# Substitutions in a nanobody against a GCN5-related N-acetyltransferase

The target is a GCN5-related N-acetyltransferase from Bacteroidota.

Target sequence: MIRPITEDDIPQLFELILDLAEDHHQQMWVTSCPENLISAYRNGKFGAIIAIEEGVPIGYLSYTWNFSIWSGEEFMNLDDLYVVPDYRSKGIGEQLMKEAQRQCQLRNVKRMRWEVQTDNYKAIQFYQRLGATMYNKGIFRWTW

Starting nanobody (both chains numbered sequentially): EVQLVESGGGLVQAGGSLRLSCVASGINANLLSAAWYRQPPGNERDWVATIVRDRTLYADSVKGRFTVSRDNAKNTLYLQMNSLEPEDTATYYCWDKANRIWGQGTLVTVSS

Computed backbone of the complex, before any changes:
């Protein structure tokens, strides 16, 4: 089953976030907690779509709604797309992307944007099969 | 092969407490990432609590009343259930996330 989250899903969404981080050996970078995410969700700071099989969370897609002052229009920015290893290659990733597109349609949003590591050839091919176009840009981070 | 055996279920009056246990056995058996689920009579299986290494997560319906914990030396997952309500009546299942294996379940009945 694939659907937008409700607030009650956030602890299990967090479980999937930890699974993604562990797969990339980035567990130490997850400094949030369910309470942080519940607060952010209530304030409209992010959305997510969850995949559940027989009551068990198996994947998710997370996003934010952004605004372009050049076009005067909103767009969806995707952050994560994750499916647990045992459920990969079963179309779950495509179903998550299509549900994100449906959420855009319901909001009258016509554009989605996201990032991918340039050496992640499987992900790039998957996105291109969906009809997405890749553009190259640098990302800067400034912290203090 | 990994096997999970739950125990500690039974009949309890509303407001009471129970402690469930889930013992993992077999080669590569551990409960570093494990969960409790429950299936109320005639209903679907619902998530209760998860432990992922040193983090714990709870469903809203049990938060503050239930505590999940693990004893690594005994390969045992626990669920301490306090302030039990009739709505907590269910068969409780242990889930080994790494091996994706269910236990056989232990029945908890909470009488009014």
């Amino acid at each position: 089953m694939i659907r937008p989250i409700t607030e009650d899903d956030i602890p299990q969404l967090f479980e999937l976030i930890l699974d993604l981080a562990e797969d990339h050996h980035q567990q130490m970078w997850v400094t949030s907690c369910p309470e942080n995410l519940i607060s952010a969700y209530r304030n409209g700071k992010f959305g997510a779509i969850i995949a559940i099989e027989e009551g068990v969370p198996i994947g998710y897609l997370s996003y934010t709604w952004n605004f372009s002052i050049w076009s005067g229009e909103e767009f969806m920015n995707l952050d994560d797309l994750y499916v647990v290893p045992d459920y990969r290659s079963k179309g779950i990733g495509e179903q998550l992307m299509k549900e994100a597109q449906r959420q855009c349609q319901l909001r009258n949003v016509k554009r989605m944007r996201w990032e991918v590591q340039t050496d992640n050839y499987k992900a790039i091919q998957f996105y291109q099969r969906l009809g997405a176009t890749m553009y190259n840009k640098g990302i800067f981070r400034w912290t203090w | 092969e990994v096997q999970l055996v739950e125990s500690g279920g039974g009949l309890v009056q509303a407001g009471g407490s129970l402690r469930l246990s889930c013992v993992a056995s077999g080669i590569n058996a551990n409960l570093l990432s494990a969960a409790w689920y429950r299936q109320p009579p005639g209903n679907e299986r619902d998530w209760v609590a998860t432990i992922v290494r040193d983090r714990t997560l709870y469903a809203d319906s049990v938060k503050g009343r239930f505590t999940v914990s693990r004893d690594n030396a005994k390969n045992t997952l626990y669920l301490q259930m306090n302030s039990l309500e009739p709505e907590d009546t269910a068969t409780y299942y242990c889930w080994d996330k790494a091996n994706r294996i269910w236990g056989q379940g232990t029945l908890v009945t909470v009488s009014s």

All structures and binding effects described here were predicted by computation, and none was measured.

## Step 1: L57I

If L57I were made in the starting nanobody, binding would probably be compromised. Leu57, in CDR2, lay against the target's Phe14, Glu15 and Pro34, whereas the isoleucine variant could not be placed reliably on the target. The two side chains are equally large and similarly hydrophobic, so shape was the likely issue: isoleucine branches closer to the backbone. Leucine was retained.

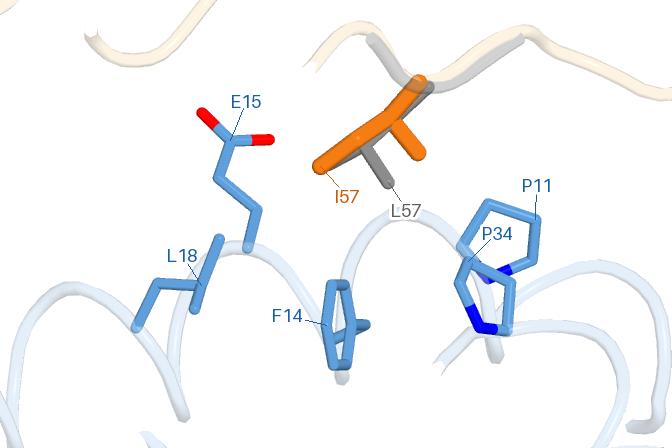
L57I beside target Pro11, Phe14, Glu15, Leu18 and Pro34, with the old side chain gray, the new one orange and target residues blue. Throughout, dashed lines are the polar contacts of just the one model drawn; the text counts only contacts that most of the models share.

## Step 2: T50S

The substitution modeled here was T50S, in CDR2, and it appeared to enhance binding. Thr50 had both hydrogen-bonded to and rested against Glu15 on a target helix; serine kept only the hydrogen bond. Nearby, the nanobody's Tyr37 gained a hydrogen bond to target Gln12, and its Val52 came into contact with Glu15 while its Lys97 stopped packing there. Removing a methyl group while keeping the hydroxyl may have let the surfaces settle together. This variant became the parent sequence.

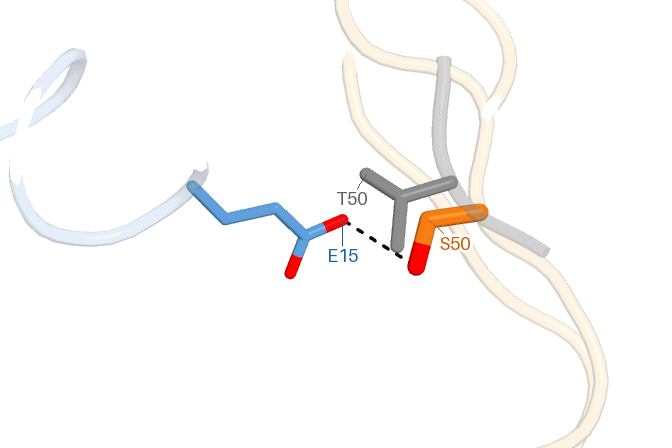
T50S beside target Glu15.

## Step 3: R100Y

R100Y, set against the parent sequence, gave far weaker predicted binding. Arg100, in CDR3, had lain along the target's Asp86 and Tyr87 and formed a salt bridge with Asp86. With tyrosine, no dependable binding orientation emerged. A rigid, neutral ring probably could not replace a flexible, positive side chain at this acidic spot, and arginine stayed.

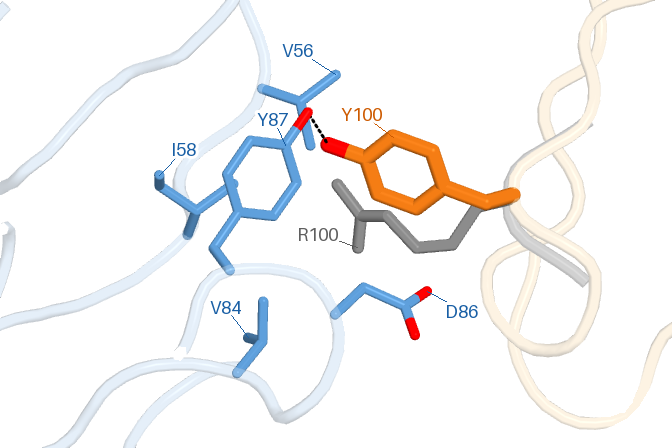
R100Y with target Val56, Ile58, Val84, Asp86 and Tyr87.

## Step 4: V52I

With V52I, binding would probably be about the same. At this CDR2 position, valine and isoleucine both touched the target's Glu15 and Leu18. The extra carbon was accommodated but found no new partner, and the parent sequence was unchanged.

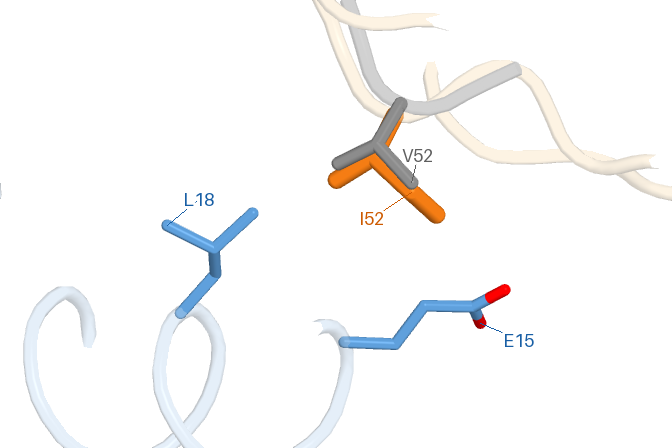
V52I beside target Glu15 and Leu18.

## Step 5: Y58W

Modeling Y58W suggested that it left binding essentially unaffected. Tyr58, in CDR2, only grazed the target's Pro11, and tryptophan did no more. A larger ring apparently had little to offer at the rim of the interface, and it was not adopted.

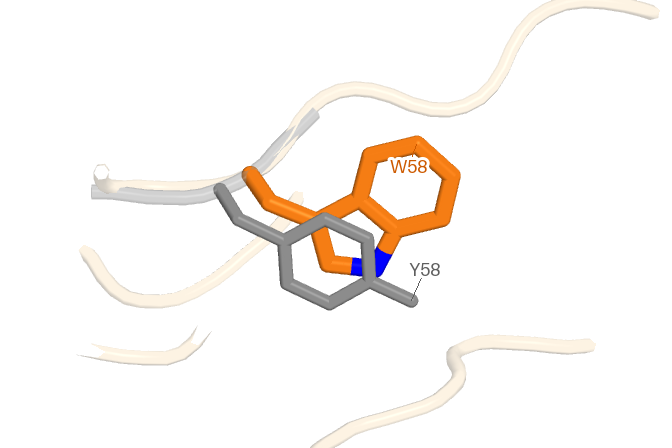
Y58W, with no target residue close enough to be drawn.

## Step 6: R55V+L57I+K97H+R100L

Compared with the parent sequence, R55V+L57I+K97H+R100L was predicted to bind far more weakly. In CDR2, Arg55 had touched the target's Phe14, and Leu57 its Pro11, Phe14, Glu15 and Pro34. In CDR3, Lys97 and Arg100 had formed salt bridges with target Asp19 and Asp86, respectively. The variant had no well-defined placement and was dropped. Losing both ion pairs and repeating L57I were plausible causes, but their shares could not be separated.

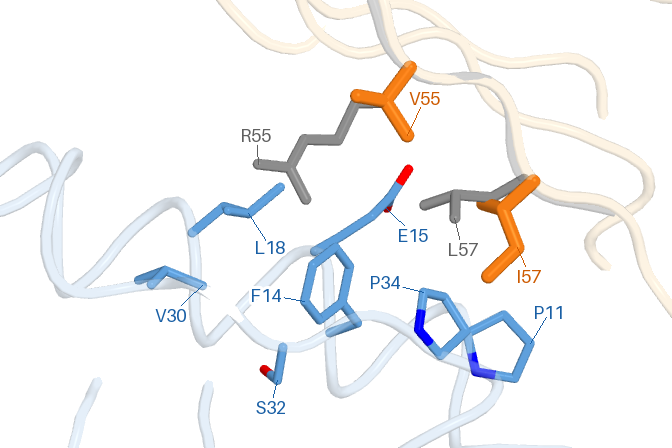
L57I and R55V laid onto the earlier design's pose, with target Pro11, Phe14, Glu15, Leu18, Val30, Ser32 and Pro34.

## Step 7: S50Y

If S50Y were introduced, binding would probably be severely compromised. Ser50 had hydrogen-bonded to the target's Glu15, and with tyrosine the complex could not be modeled with confidence. Tyrosine also has a hydroxyl, but carries it beyond a bulky ring that probably did not fit. Serine remained.

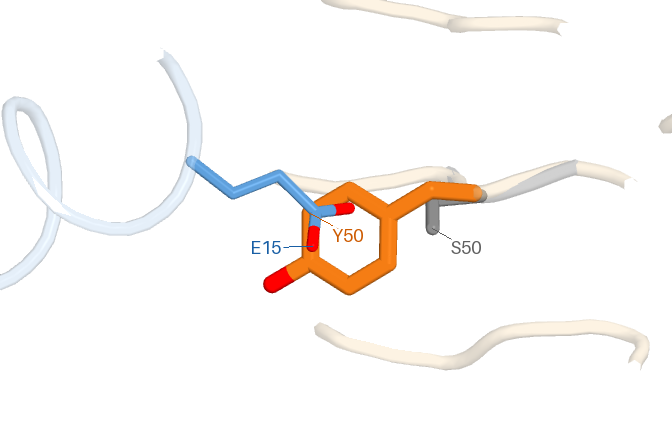
S50Y laid onto the earlier design's pose, beside target Glu15.

## Step 8: R55I

The next model carried R55I, which appeared to enhance binding greatly. Arg55, in CDR2, had leaned on the target's Phe14; isoleucine met target Leu18 instead, and the nanobody's Lys97 regained its packing against Glu15. Phe14 and Leu18 lie one helical turn apart and form a nonpolar patch, which probably suited a compact hydrocarbon better than a long, charged side chain. R55I joined T50S in the parent sequence.

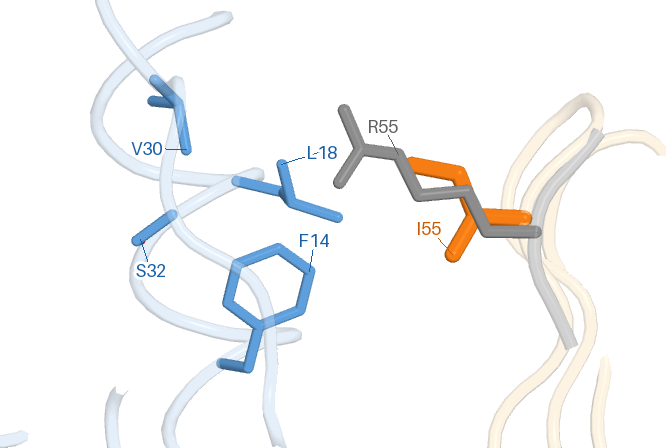
R55I with target Phe14, Leu18, Val30 and Ser32.

## Step 9: L57F

Relative to this parent sequence, L57F gave far weaker predicted binding. Phenylalanine touched the same target residues as leucine, Phe14, Glu15 and Pro34, although the nanobody's Lys97 lost its packing against Glu15. The contacts alone did not explain so large an effect; the ring may have fitted the space poorly. Leu57 was kept.

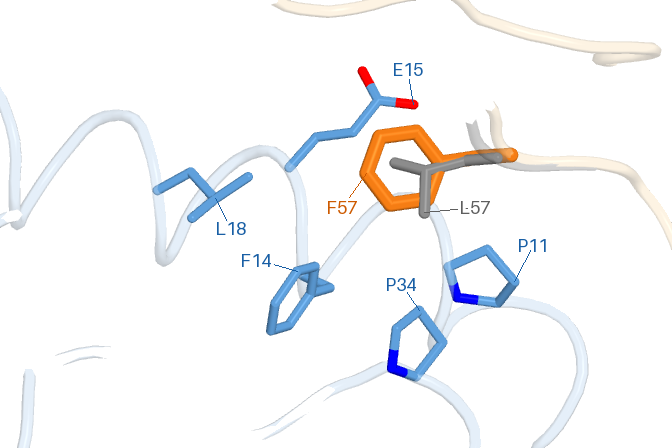
L57F with target Pro11, Phe14, Glu15, Leu18 and Pro34.

## Step 10: S50D

Were S50D made, binding would probably suffer greatly. The serine hydroxyl had supplied a hydrogen bond to the target's Glu15, and the aspartate variant found no reliable fit. Aspartate normally cannot donate that bond and would set one negative charge against another. It was discarded.

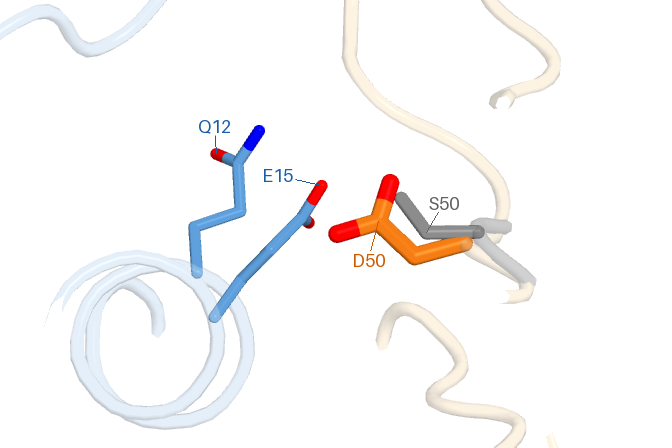
S50D laid onto the earlier design's pose, with target Gln12 and Glu15.

## Step 11: S50T+L57H+Y58S+R100P

The combination modeled was S50T+L57H+Y58S+R100P, and it appeared to impair binding severely. In the parent sequence, Ser50 bonded to target Glu15, Leu57 lay against Phe14, Glu15 and Pro34, Tyr58 skimmed Pro11, and Arg100 rested on Asp86 and Tyr87. The variant's position on the target was uncertain. It reversed T50S, put a polar ring at a largely nonpolar site and constrained CDR3 with proline, but no single cause could be assigned. None of the substitutions was kept.

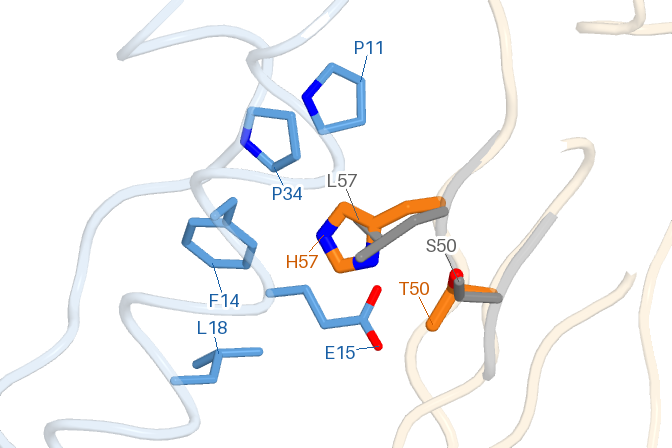
L57H and S50T laid onto the earlier design's pose, with target Pro11, Phe14, Glu15, Leu18 and Pro34.

## Step 12: S50A

S50A, judged against the parent sequence, was predicted to bind far more weakly. Alanine lost serine's hydrogen bond and scarcely reached the target's Glu15. The nanobody's Trp47 bonded to Glu15 instead, but its Tyr37 lost the hydrogen bond to Gln12 and its Lys97 no longer packed against Glu15. Small size alone was apparently insufficient without the hydroxyl, so Ser50 stayed.

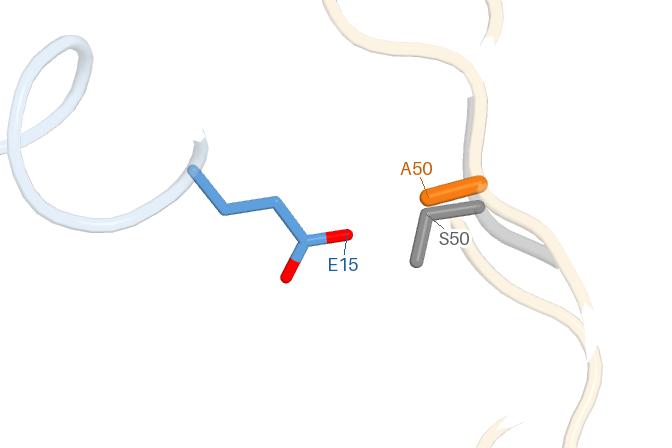
S50A beside target Glu15.

## Step 13: V52I+R53Y+K97R+N99R

If V52I+R53Y+K97R+N99R were made, binding would probably be improved. In CDR2, Val52 had touched only target Glu15 in this parent sequence, whereas isoleucine also reached Leu18. Tyr53 replaced the arginine's salt bridge to target Glu22 with a hydrogen bond. In CDR3, Arg97 preserved the lysine's salt bridges to target Glu15 and Asp19, though not its packing against Glu15. Neither asparagine nor arginine at position 99 made a lasting contact.

Arginine's broad guanidinium group is well suited to spanning two carboxylates, but no one substitution could be credited, and V52I alone had been neutral in an earlier background. All four entered the parent sequence.

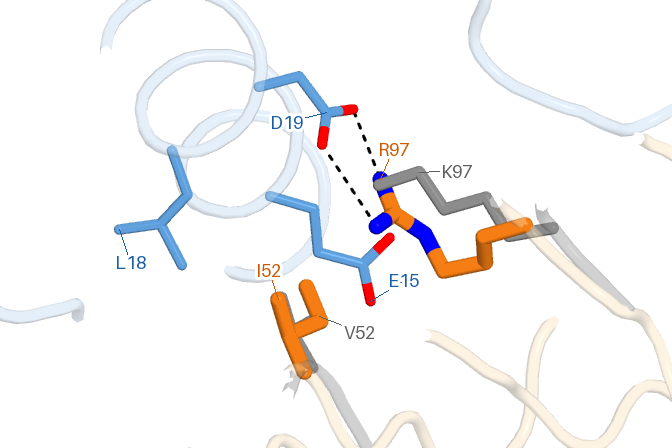
K97R and V52I with target Glu15, Leu18 and Asp19.

## Step 14: Y53R+I55R+R97Y+R100N

In the model of Y53R+I55R+R97Y+R100N, binding appeared greatly impaired, and the nanobody sat differently on the target. Where Tyr53 had bonded to target Glu22, arginine formed salt bridges with Glu15, Asp19 and Glu22, bonded to the Glu15 backbone and touched Leu18. Position 55 left Leu18 to lie against target Thr31 and bond to the backbone of Thr31 and Ser32.

Tyr97 gave up the salt bridges to target Glu15 and Asp19, instead meeting Pro11 and Pro34 and hydrogen-bonding to Glu35. Asn100 abandoned target Asp86 and Tyr87 for Gln12 and the backbone of Asp8. These new contacts apparently did not make up for those lost, and the parent sequence stood.

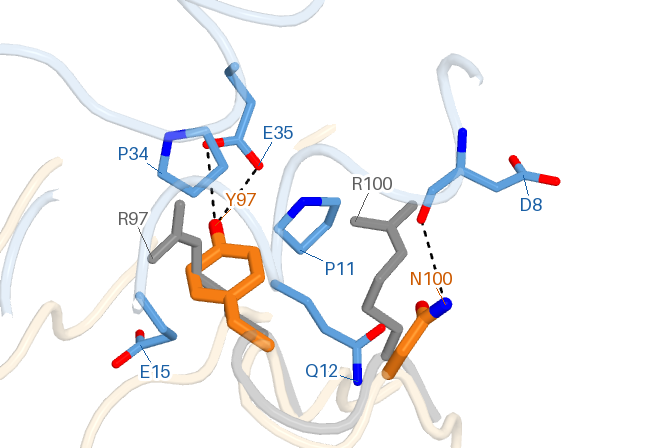
R97Y and R100N, with the old binder laid onto the new pose and target Asp8, Pro11, Gln12, Glu15, Pro34 and Glu35 drawn.

## Step 15: L57F

L57F versus the updated parent sequence again gave far weaker predicted binding. Phenylalanine kept leucine's contacts with target Phe14, Glu15 and Pro34, but this time the nanobody's Ile55 lost contact with Leu18. In both backgrounds another contact was lost, suggesting that the larger ring disturbed the surrounding fit. Leucine was retained.

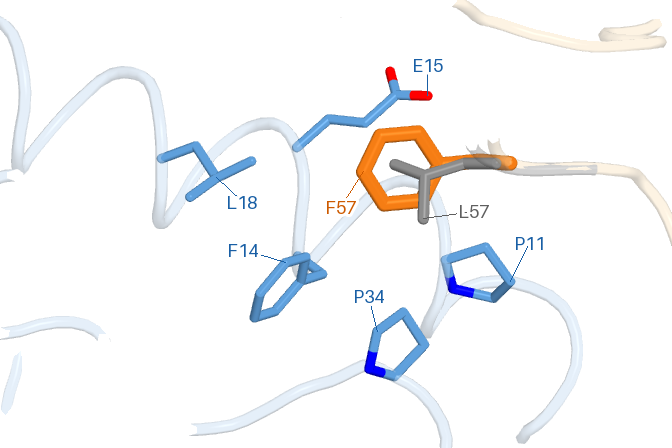
L57F in the updated parent sequence, with target Pro11, Phe14, Glu15, Leu18 and Pro34.

## The resulting design and what the target favors

The best design carried T50S+V52I+R53Y+R55I+K97R+N99R. It was predicted to bind far better than the starting nanobody, and its interface was modeled with confidence.

Final sequence: EVQLVESGGGLVQAGGSLRLSCVASGINANLLSAAWYRQPPGNERDWVASIIYDITLYADSVKGRFTVSRDNAKNTLYLQMNSLEPEDTATYYCWDRARRIWGQGTLVTVSS

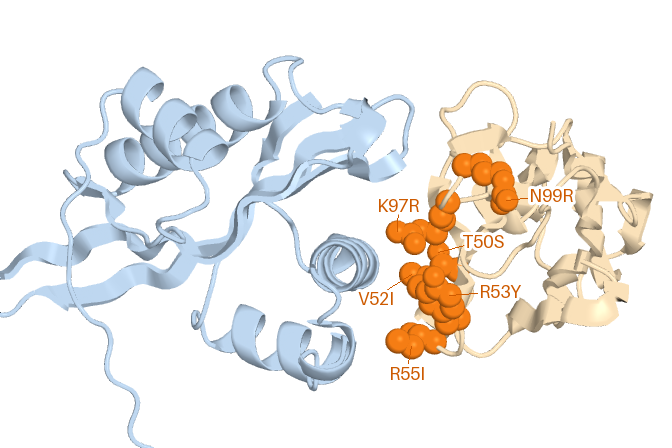
The final complex, with the target pale blue, the nanobody pale orange and side chains that differ from the start shown as orange spheres.

The predictions favored a binder that matched both the nonpolar and the acidic parts of the target helix running from Pro11 to Glu22. In CDR2, they favored a small hydroxyl at position 50 for target Glu15, isoleucine at 55 for Leu18, and leucine at 57 for Phe14, Glu15 and Pro34. Position 52 accepted valine or isoleucine, and either arginine or tyrosine at 53 could engage target Glu22. In CDR3, the better designs held a positive side chain at 97 for target Glu15 and Asp19, and arginine at 100 for Asp86 and Tyr87.

Untested nanobody aromatics completed the interface: Trp47 on target Pro11 and Gln12, Tyr37 bonded to Gln12, and Tyr37, Trp95 and Trp102 around Val56 on a target strand. Nanobody positions 58 and 99 made little or no contact.

The predictions argued against bulk, negative charge or loss of the hydroxyl at binder position 50, arginine at 55, isoleucine or phenylalanine at 57, and tyrosine at 100. Every combination that removed Arg100 also fared much worse, although other substitutions always accompanied that loss.